# Tuning a helical minibinder against archaeal NusA

The target was a probable transcription termination protein, NusA, from a Thermoproteota archaeon. The sequence used may be a single domain of it.

Target sequence: MKKGINFSNIELEFLSIFELTTSVKAKDCIIDDNFNRVIFLVEPKYVGLAIGKKGENIQLLKKIIKKDAEIIPYYEEPVELIKSCFSPFEIRDAKIITSPKGNKVALVYVDPEIKAKVIGYRGKNVVRARMVLNRYFDISNVIVV

The site combined hydrophobic residues on the target's strands with lysines and arginines on nearby helices and loops. Facing it was a 63-residue binder with three helices.

Starting binder: METLWEILNKLSGEEAQEILDYFVEKYAKEKGIKASEITNPEELLDFIEKEEDEIDKEIEKLQ

Predicted complex (target, then binder):
């Protein structure tokens, strides 16, 4: 967990808009220009409130920021955060392994039939997981097996 | 400087996973098992990291 987080001006802007549109204070946000999205980390108990009835809050947020907006429930436990990053897809198992060269890598075990959906179009979901896990746990990469 | 994993992160997620799938299957073939039967993830990561030169060649094929 990052203590004493310093947010850039653009991050502060997205966090402020998030709170204004959802009535929920996000813990963090991650800007992903390659997929034109902002990923918001939110306490699990507030995820539904942040989304709003029939998604009304998140749809308003998307219109205001002119980007896609994704909400990830935050967990301090690393394996729970991994599973959160791939919701709503079912993850059979997840492991964090330190390679012999000292790199931390997340292995995510899925049913082969859903592997492509878990990875997402152009790797969208894997990239989201990598960005979140790197930010909080110094995990170098994610392998979907 | 840059680790193998940092280099892979510069690729699209789909490209990086395609390369990783190639080496996972190569590892499984060398062990005489299916990829779904891999139970030693630390050995798998060691294998991937030792294939650094071949990973670079596979990256060049995507470009």
């Amino acid at each position: 967990m990052k203590k004493g987080i310093n947010f850039s001006n653009i991050e502060l802007e997205f966090l402020s808009i998030f709170e204004l549109t959802t009535s929920v204070k996000a813990k963090d946000c991650i800007i992903d220009d390659n997929f034109n999205r902002v990923i918001f980390l939110v306490e699990p108990k507030y995820v539904g409130l942040a989304i709003g009835k029939k998604g009304e809050n998140i749809q308003l947020l998307k219109k205001i920021i002119k980007k896609d907006a994704e909400i990830i429930p935050y967990y301090e436990e690393p394996v729970e955060l991994i599973k959160s990053c791939f919701s709503p897809f079912e993850i059979r198992d997840a492991k964090i392994i330190t390679s012999p060269k000292g790199n931390k890598v997340a292995l995510v075990y899925v049913d082969p039939e859903i592997k492509a959906k878990v990875i997402g179009y152009r790797g969208k979901n894997v990239v989201r997981a990598r960005m979140v896990l790197n930010r909080y746990f110094d995990i170098s990469n994610v392998i979907v097996v | 400087m840059e680790t193998l994993w940092e280099i892979l992160n510069k690729l699209s997620g789909e490209e990086a996973q395609e390369i990783l799938d190639y080496f996972v299957e190569k590892y499984a073939k060398e062990k005489g098992i299916k990829a779904s039967e891999i139970t030693n993830p630390e050995e798998l990561l060691d294998f991937i990291e030792k294939e650094e030169d071949e990973i670079d060649k596979e990256i060049e094929k995507l470009q």

Each design was made from the best one so far, called the parent. Below, residues numbered up to 63 belong to the binder, and those from 92 onward to the target. All structures and outcomes were predicted by a model rather than measured, so real binding may differ.

## 1. Gln17 to Asn, Leu44 to Arg

Gln17, on helix 2, lay against target Ile119 and Val144 and hydrogen-bonded to the Val144 backbone. Leu44, on helix 3, grazed Leu107. The pair was predicted to impair binding, and no reliable pose emerged. Asparagine may be too short to reach that backbone, or arginine may suit the hydrophobic strand poorly.

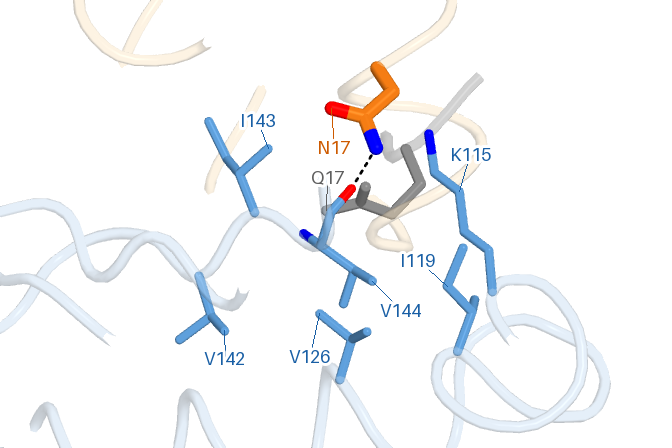
Gln17 to Asn near Ile119 and Val144, with the old side chain gray, the new one orange and target residues blue. Dashes in these pictures mark polar contacts in a single prediction; the discussion ignores those that don't recur across predictions.

## 2. Glu14 to Gln, Gln17 to Asn, Glu49 to Asp

On helix 2, Glu14 touched target Arg122 and Gln17 held Val144. On helix 3, Glu49 hydrogen-bonded to Ser99 and Asn103 and leaned on Lys101. This design was predicted to bind worse, and its placement was uncertain. Shortening residues 17 and 49 may have pulled their hydrogen bonds out of reach.

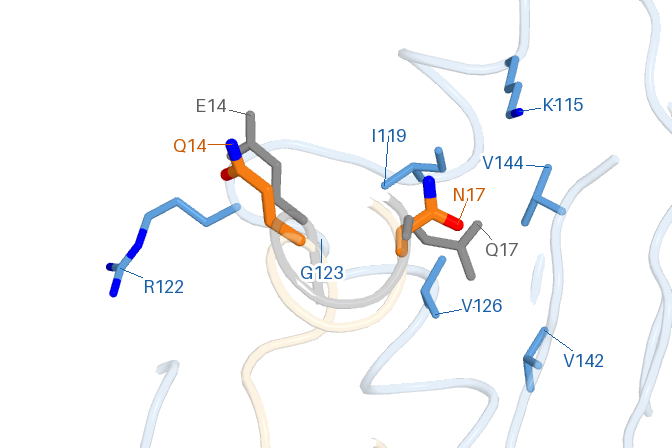
Gln17 to Asn and Glu14 to Gln, with target Ile119, Arg122 and Val144.

## 3. Asn9 to Ala, Glu42 to Tyr

Asn9, on helix 1, hydrogen-bonded to target Arg130, Asn141 and the Ser140 backbone, while Glu42 on helix 3 touched Ile97. The modelled interface improved, making this the new parent.

Ala9 sat against Arg130 and bonded to it through its own backbone. Tyr42 covered Ile97 and Pro100, and binder Pro41 gained contact with Leu107. An aromatic ring plausibly suits that nonpolar patch better than a carboxylate, though either mutation could explain the gain.

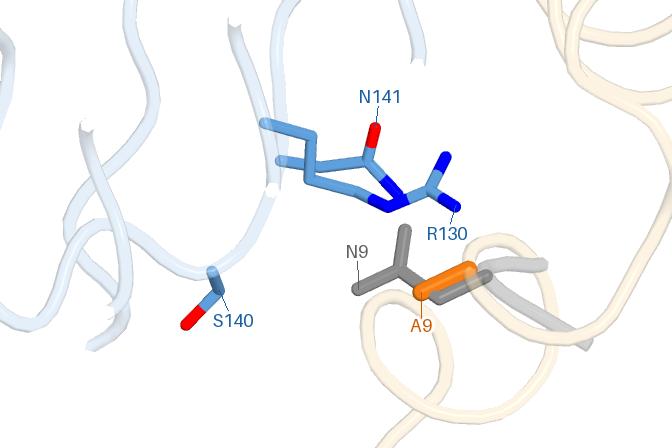
Asn9 to Ala beside target Arg130, Ser140 and Asn141.

## 4. Pro41 to Glu, Leu45 to Tyr

These helix 3 residues both rested on target Ile97 and Leu107, with Leu45 also reaching Ser99 and Val105. Predicted binding became far worse, with no dependable pose. Tyrosine may be too bulky here, and glutamate would bring charge to a greasy surface.

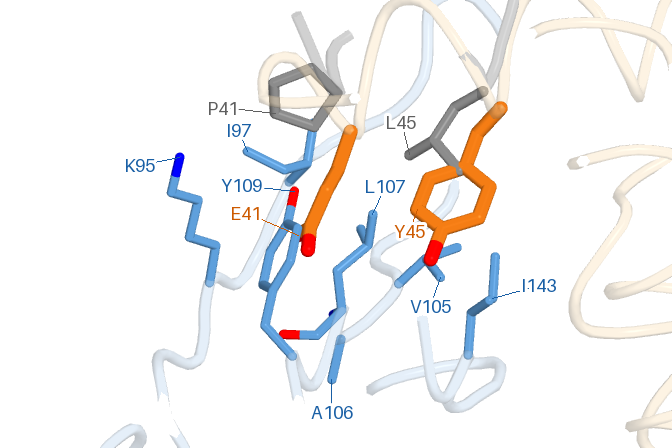
Leu45 to Tyr and Pro41 to Glu, overlaid on the parent's pose near target Ile97, Val105 and Leu107.

## 5. Ala9 to Val, Glu52 to Thr

Ala9 lay against target Arg130, and Glu52 on helix 3 formed a salt bridge with Lys101. The modelled interface deteriorated. Val9 only brushed Arg130, Ser140 and Asn141, perhaps because its branched side chain prevented a close approach. Thr52 made no lasting contact, although binder Asp53 took over the salt bridge.

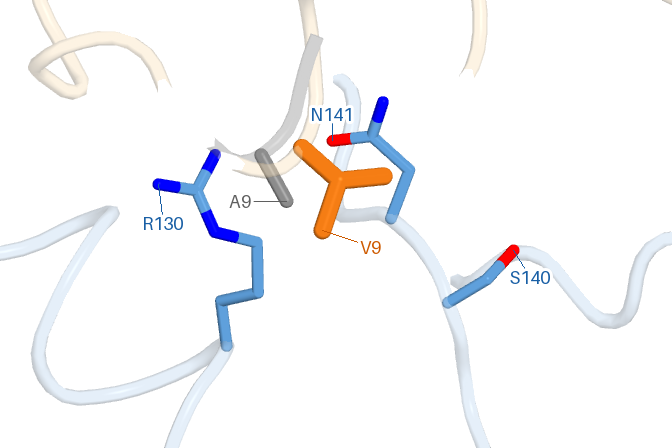
Ala9 to Val, with target Arg130, Ser140 and Asn141.

## 6. Ser36 to Asn

Ser36, in the loop before helix 3, made only a glancing contact with target Arg92. The mutation was predicted to improve binding and was kept. Asn36 reached Pro112, and the backbone of binder Ile38 gained a hydrogen bond to Tyr109. The longer side chain probably helped seat the loop.

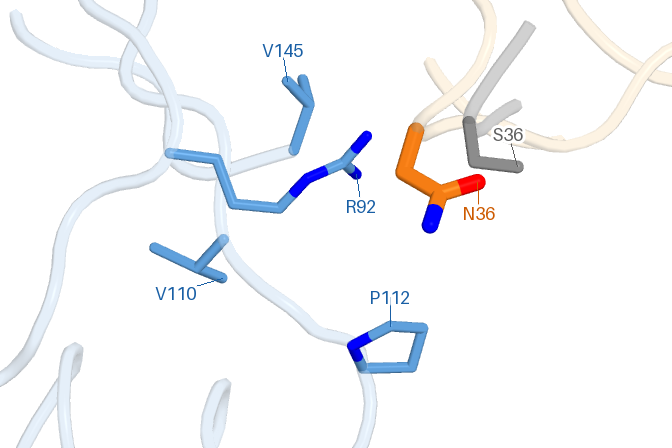
Ser36 to Asn near target Arg92, Val110 and Pro112.

## 7. Asn36 to Met, Glu49 to His

Asn36 touched target Pro112, while Glu49 hydrogen-bonded to Ser99, Asn103 and the Lys101 backbone. Replacing them was predicted to impair binding severely. The model could not place the binder with confidence, possibly because histidine cannot reproduce glutamate's hydrogen bonds.

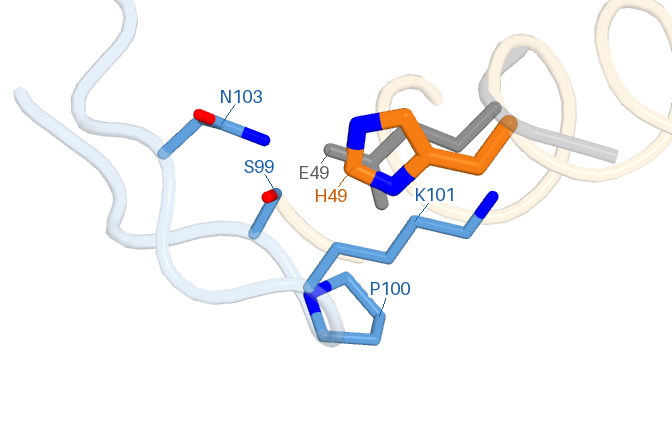
Glu49 to His, overlaid on the parent's pose beside target Ser99, Lys101 and Asn103.

## 8. Trp5 to Tyr

Trp5, on helix 1, spread across target Asn103, Val105, Ser140, Asn141 and Ile143, and its backbone bonded to Asn141. With tyrosine, the design was predicted to bind far worse and lacked a reliable pose. The smaller ring may have covered too little surface, at least in this parent.

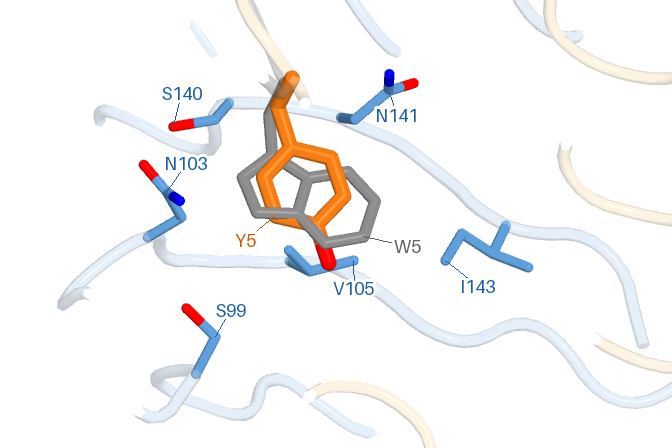
Trp5 to Tyr among target Asn103, Val105, Asn141 and Ile143.

## 9. Ala9 to Glu, Leu45 to Glu

Ala9 touched target Arg130, and Leu45 nestled among Ile97, Ser99, Val105 and Leu107. The modelled interface deteriorated sharply, leaving no trustworthy pose. Burying a charge at position 45 is a likely cause, though that mutation was not tested alone.

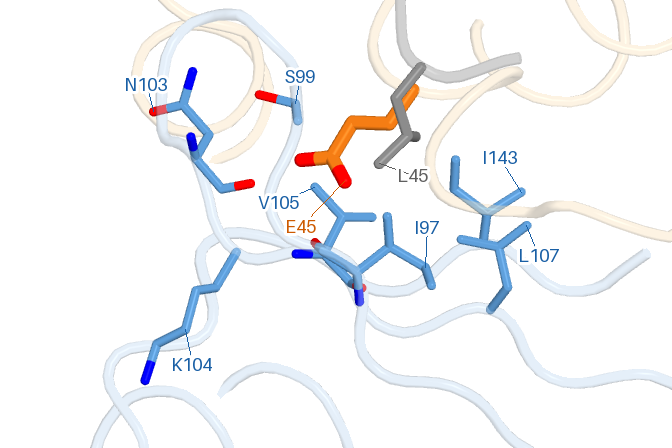
Leu45 to Glu, overlaid on the parent's pose among target Ile97, Val105 and Leu107.

## 10. Trp5 to Tyr, Ile7 to Lys, Ala35 to Pro

Trp5 covered the patch around target Val105 and Asn141. Ile7, also on helix 1, had no stable target contact, and Ala35 in the loop skimmed Val145. Together the mutations were predicted to improve binding, and all were carried forward.

Tyr5 kept tryptophan's contacts except Ile143, Lys7 stayed off the target, and Pro35 lightly touched Tyr109 and Val145. Binder Leu44 replaced Pro41 against Leu107. Since Tyr5 alone had fared badly, one or both companions apparently compensated, but the contacts do not explain how.

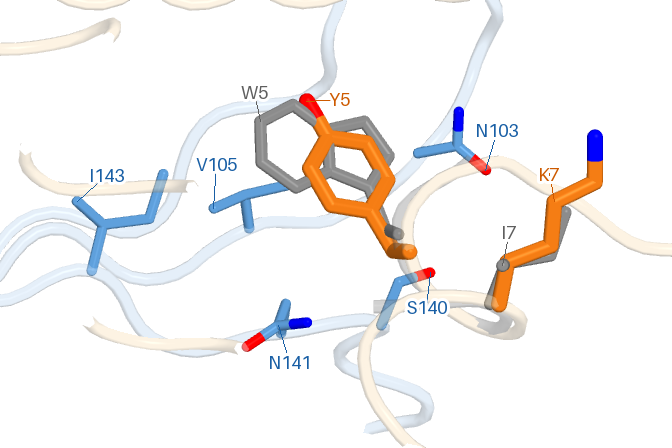
Trp5 to Tyr and Ile7 to Lys, with target Val105, Asn141 and Ile143.

## 11. Val24 to Met, Leu45 to Asn

Val24, on helix 2, grazed target Ile143 and Val145, and Leu45 sat on Ile97, Ser99 and Val105. The result was predicted to bind far worse, with its position unresolved. Methionine may have contributed, but this again suggested that position 45 needs a well-fitting hydrophobic side chain.

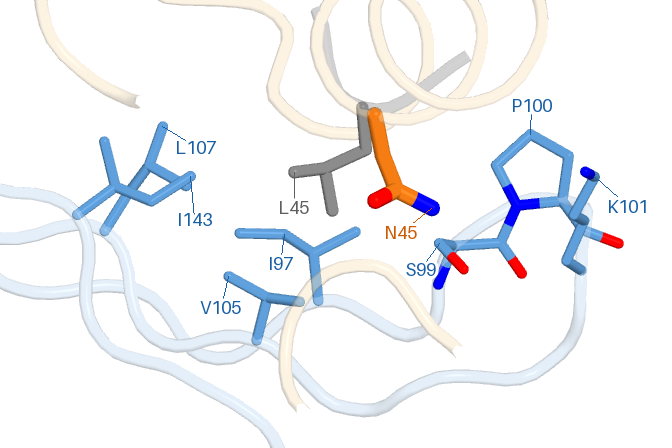
Leu45 to Asn, overlaid on the parent's pose near target Ile97, Ser99 and Val105.

## 12. Asn36 to Ile, Tyr42 to Lys

In this parent, Asn36 touched target Arg92 and Pro112 and hydrogen-bonded to the Val110 backbone. Tyr42 lay over Ile97 and Pro100. A large drop in predicted binding followed.

Ile36 contacted Arg92, Tyr109 and Val110, but its side chain could not form the hydrogen bond. Lys42 kept tyrosine's partners, while binder Leu44 lost Leu107. Both the missing bond and the added positive charge near a basic site may have mattered.

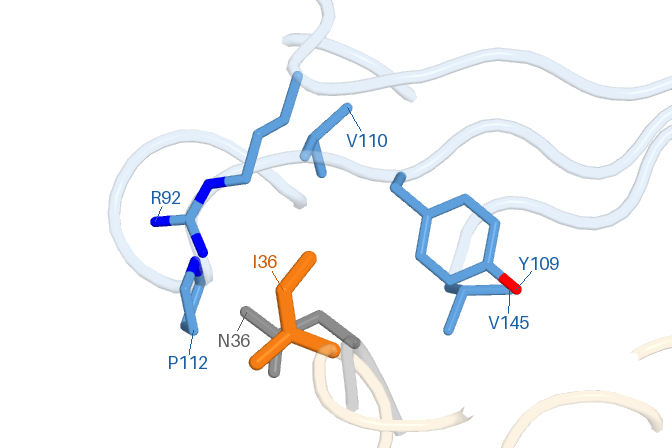
Asn36 to Ile, with target Arg92, Tyr109, Val110 and Pro112.

## 13. Gly13 to Ala, Asp21 to Asn, Pro35 to Phe

On helix 2, Gly13 brushed target Arg122, Gly123 and Val127, and Asp21 formed a salt bridge with Lys115. Pro35 skimmed Tyr109 and Val145. These mutations were predicted to impair binding greatly and gave no convincing pose. Crowding at position 13, the lost charge or an altered loop could each be responsible.

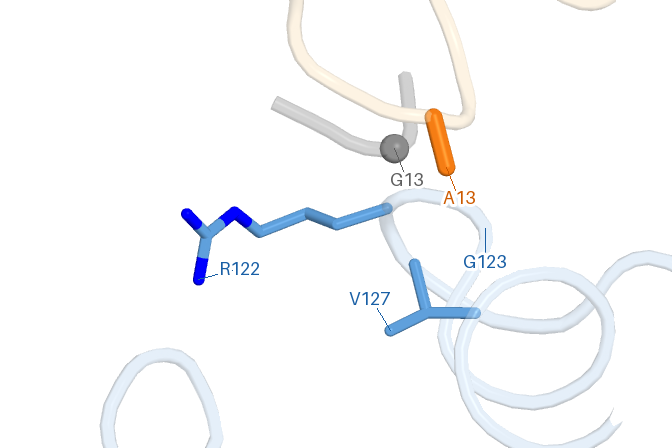
Gly13 to Ala beside target Arg122, Gly123 and Val127.

## 14. Leu20 to Phe, Pro41 to Gly

Leu20, on helix 2, rested on target Ile143, and Pro41 on Ile97. This design was predicted to bind better and became the parent.

Phe20 reached Asn141 as well as Ile143, while Gly41 only grazed Ile97 and Leu107. Binder Gly13 gained a backbone-to-backbone hydrogen bond with Arg122 and Gln17 settled against Val144, though Tyr42 left Ile97. A broader ring and a trimmed helix 3 may together have let helix 2 sit more snugly.

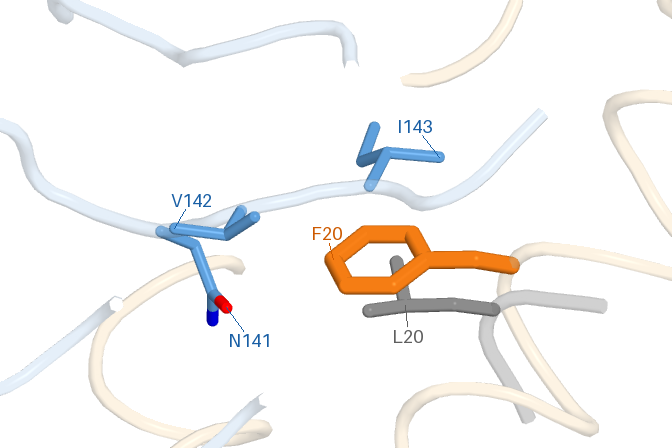
Leu20 to Phe, with target Asn141, Val142 and Ile143.

## 15. Tyr5 to Phe, Thr39 to Lys, Asp46 to Glu

Tyr5 contacted target Asn103, Val105, Ser140 and Asn141. Thr39 in the loop just reached Lys95, and Asp46 on helix 3 touched Pro100. The modelled interface deteriorated.

Phe5 lost Ser140, Glu46 stayed on Pro100, and binder Gly13 lost its bond to Arg122. New hydrogen bonds, from the Lys39 backbone to Lys95 and from binder Thr3 to Asn103, apparently did not offset the losses.

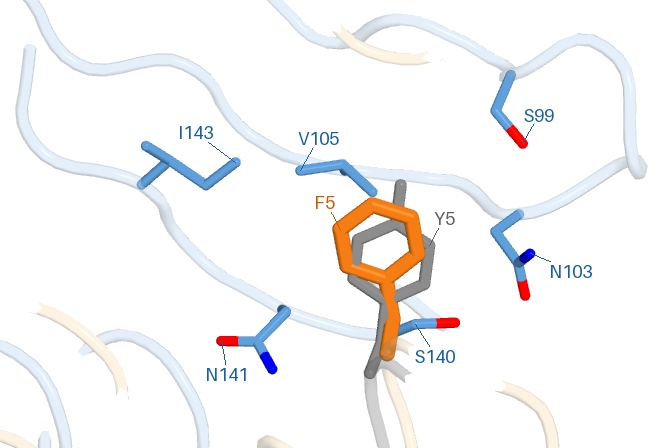
Tyr5 to Phe near target Asn103, Val105, Ser140 and Asn141.

## 16. Glu49 to Ser

Glu49 lay along target Lys101, hydrogen-bonding to its backbone and to Ser99. This mutation alone was predicted to impair binding severely. Ser49 held no persistent contact, probably being too short. Distant contacts shifted too: binder Ala9 and Gly13 lost interactions with Arg130 and Arg122, while Thr3 and Leu11 gained hydrogen bonds to Asn103 and Arg130, respectively.

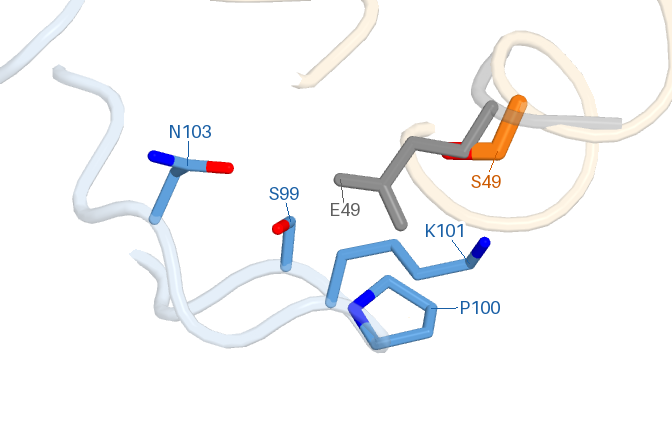
Glu49 to Ser beside target Ser99, Pro100, Lys101 and Asn103.

## What this target wants from a binder

Design 14 was the best overall, with a confidently modelled interface and far better predicted binding than the start. It carried Tyr5, Lys7, Ala9, Phe20, Pro35, Asn36, Gly41 and Tyr42.

Final binder: METLYEKLAKLSGEEAQEIFDYFVEKYAKEKGIKPNEITNGYELLDFIEKEEDEIDKEIEKLQ

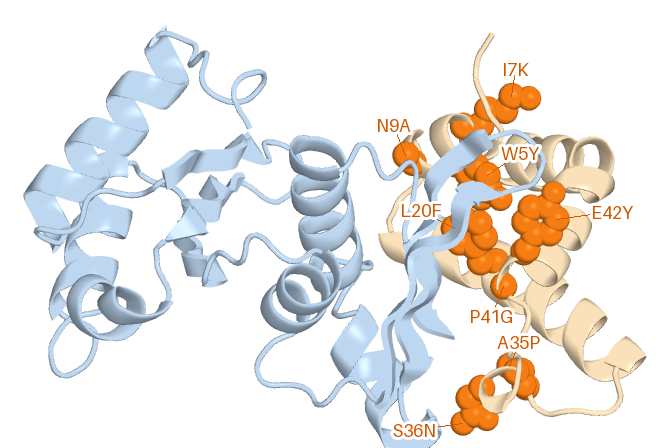
The final complex, with the target pale blue, the binder pale orange and side chains that differ from the start as orange spheres.

The predictions favor hydrophobic cover for the target's strands: leucine at binder position 45 against Ile97 and Val105, with Leu44 on Leu107. Around these, they favor aromatic rings at positions 5 and 20 by Asn141 and at 42 by Pro100, although the response to tyrosine at 5 depended on other mutations.

At the polar edges, single mutations support glutamate at 49, long enough to reach Ser99 and Lys101, and asparagine at 36. Combined mutations give less direct support for small residues at 9 and 13, glutamine at 17 for the Val144 backbone, and acids at 21 and 52 facing Lys115 and Lys101. The predictions argue against polar, charged or bulky replacements for Leu45, and against shortening the side chains that hydrogen-bond from positions 17 and 49.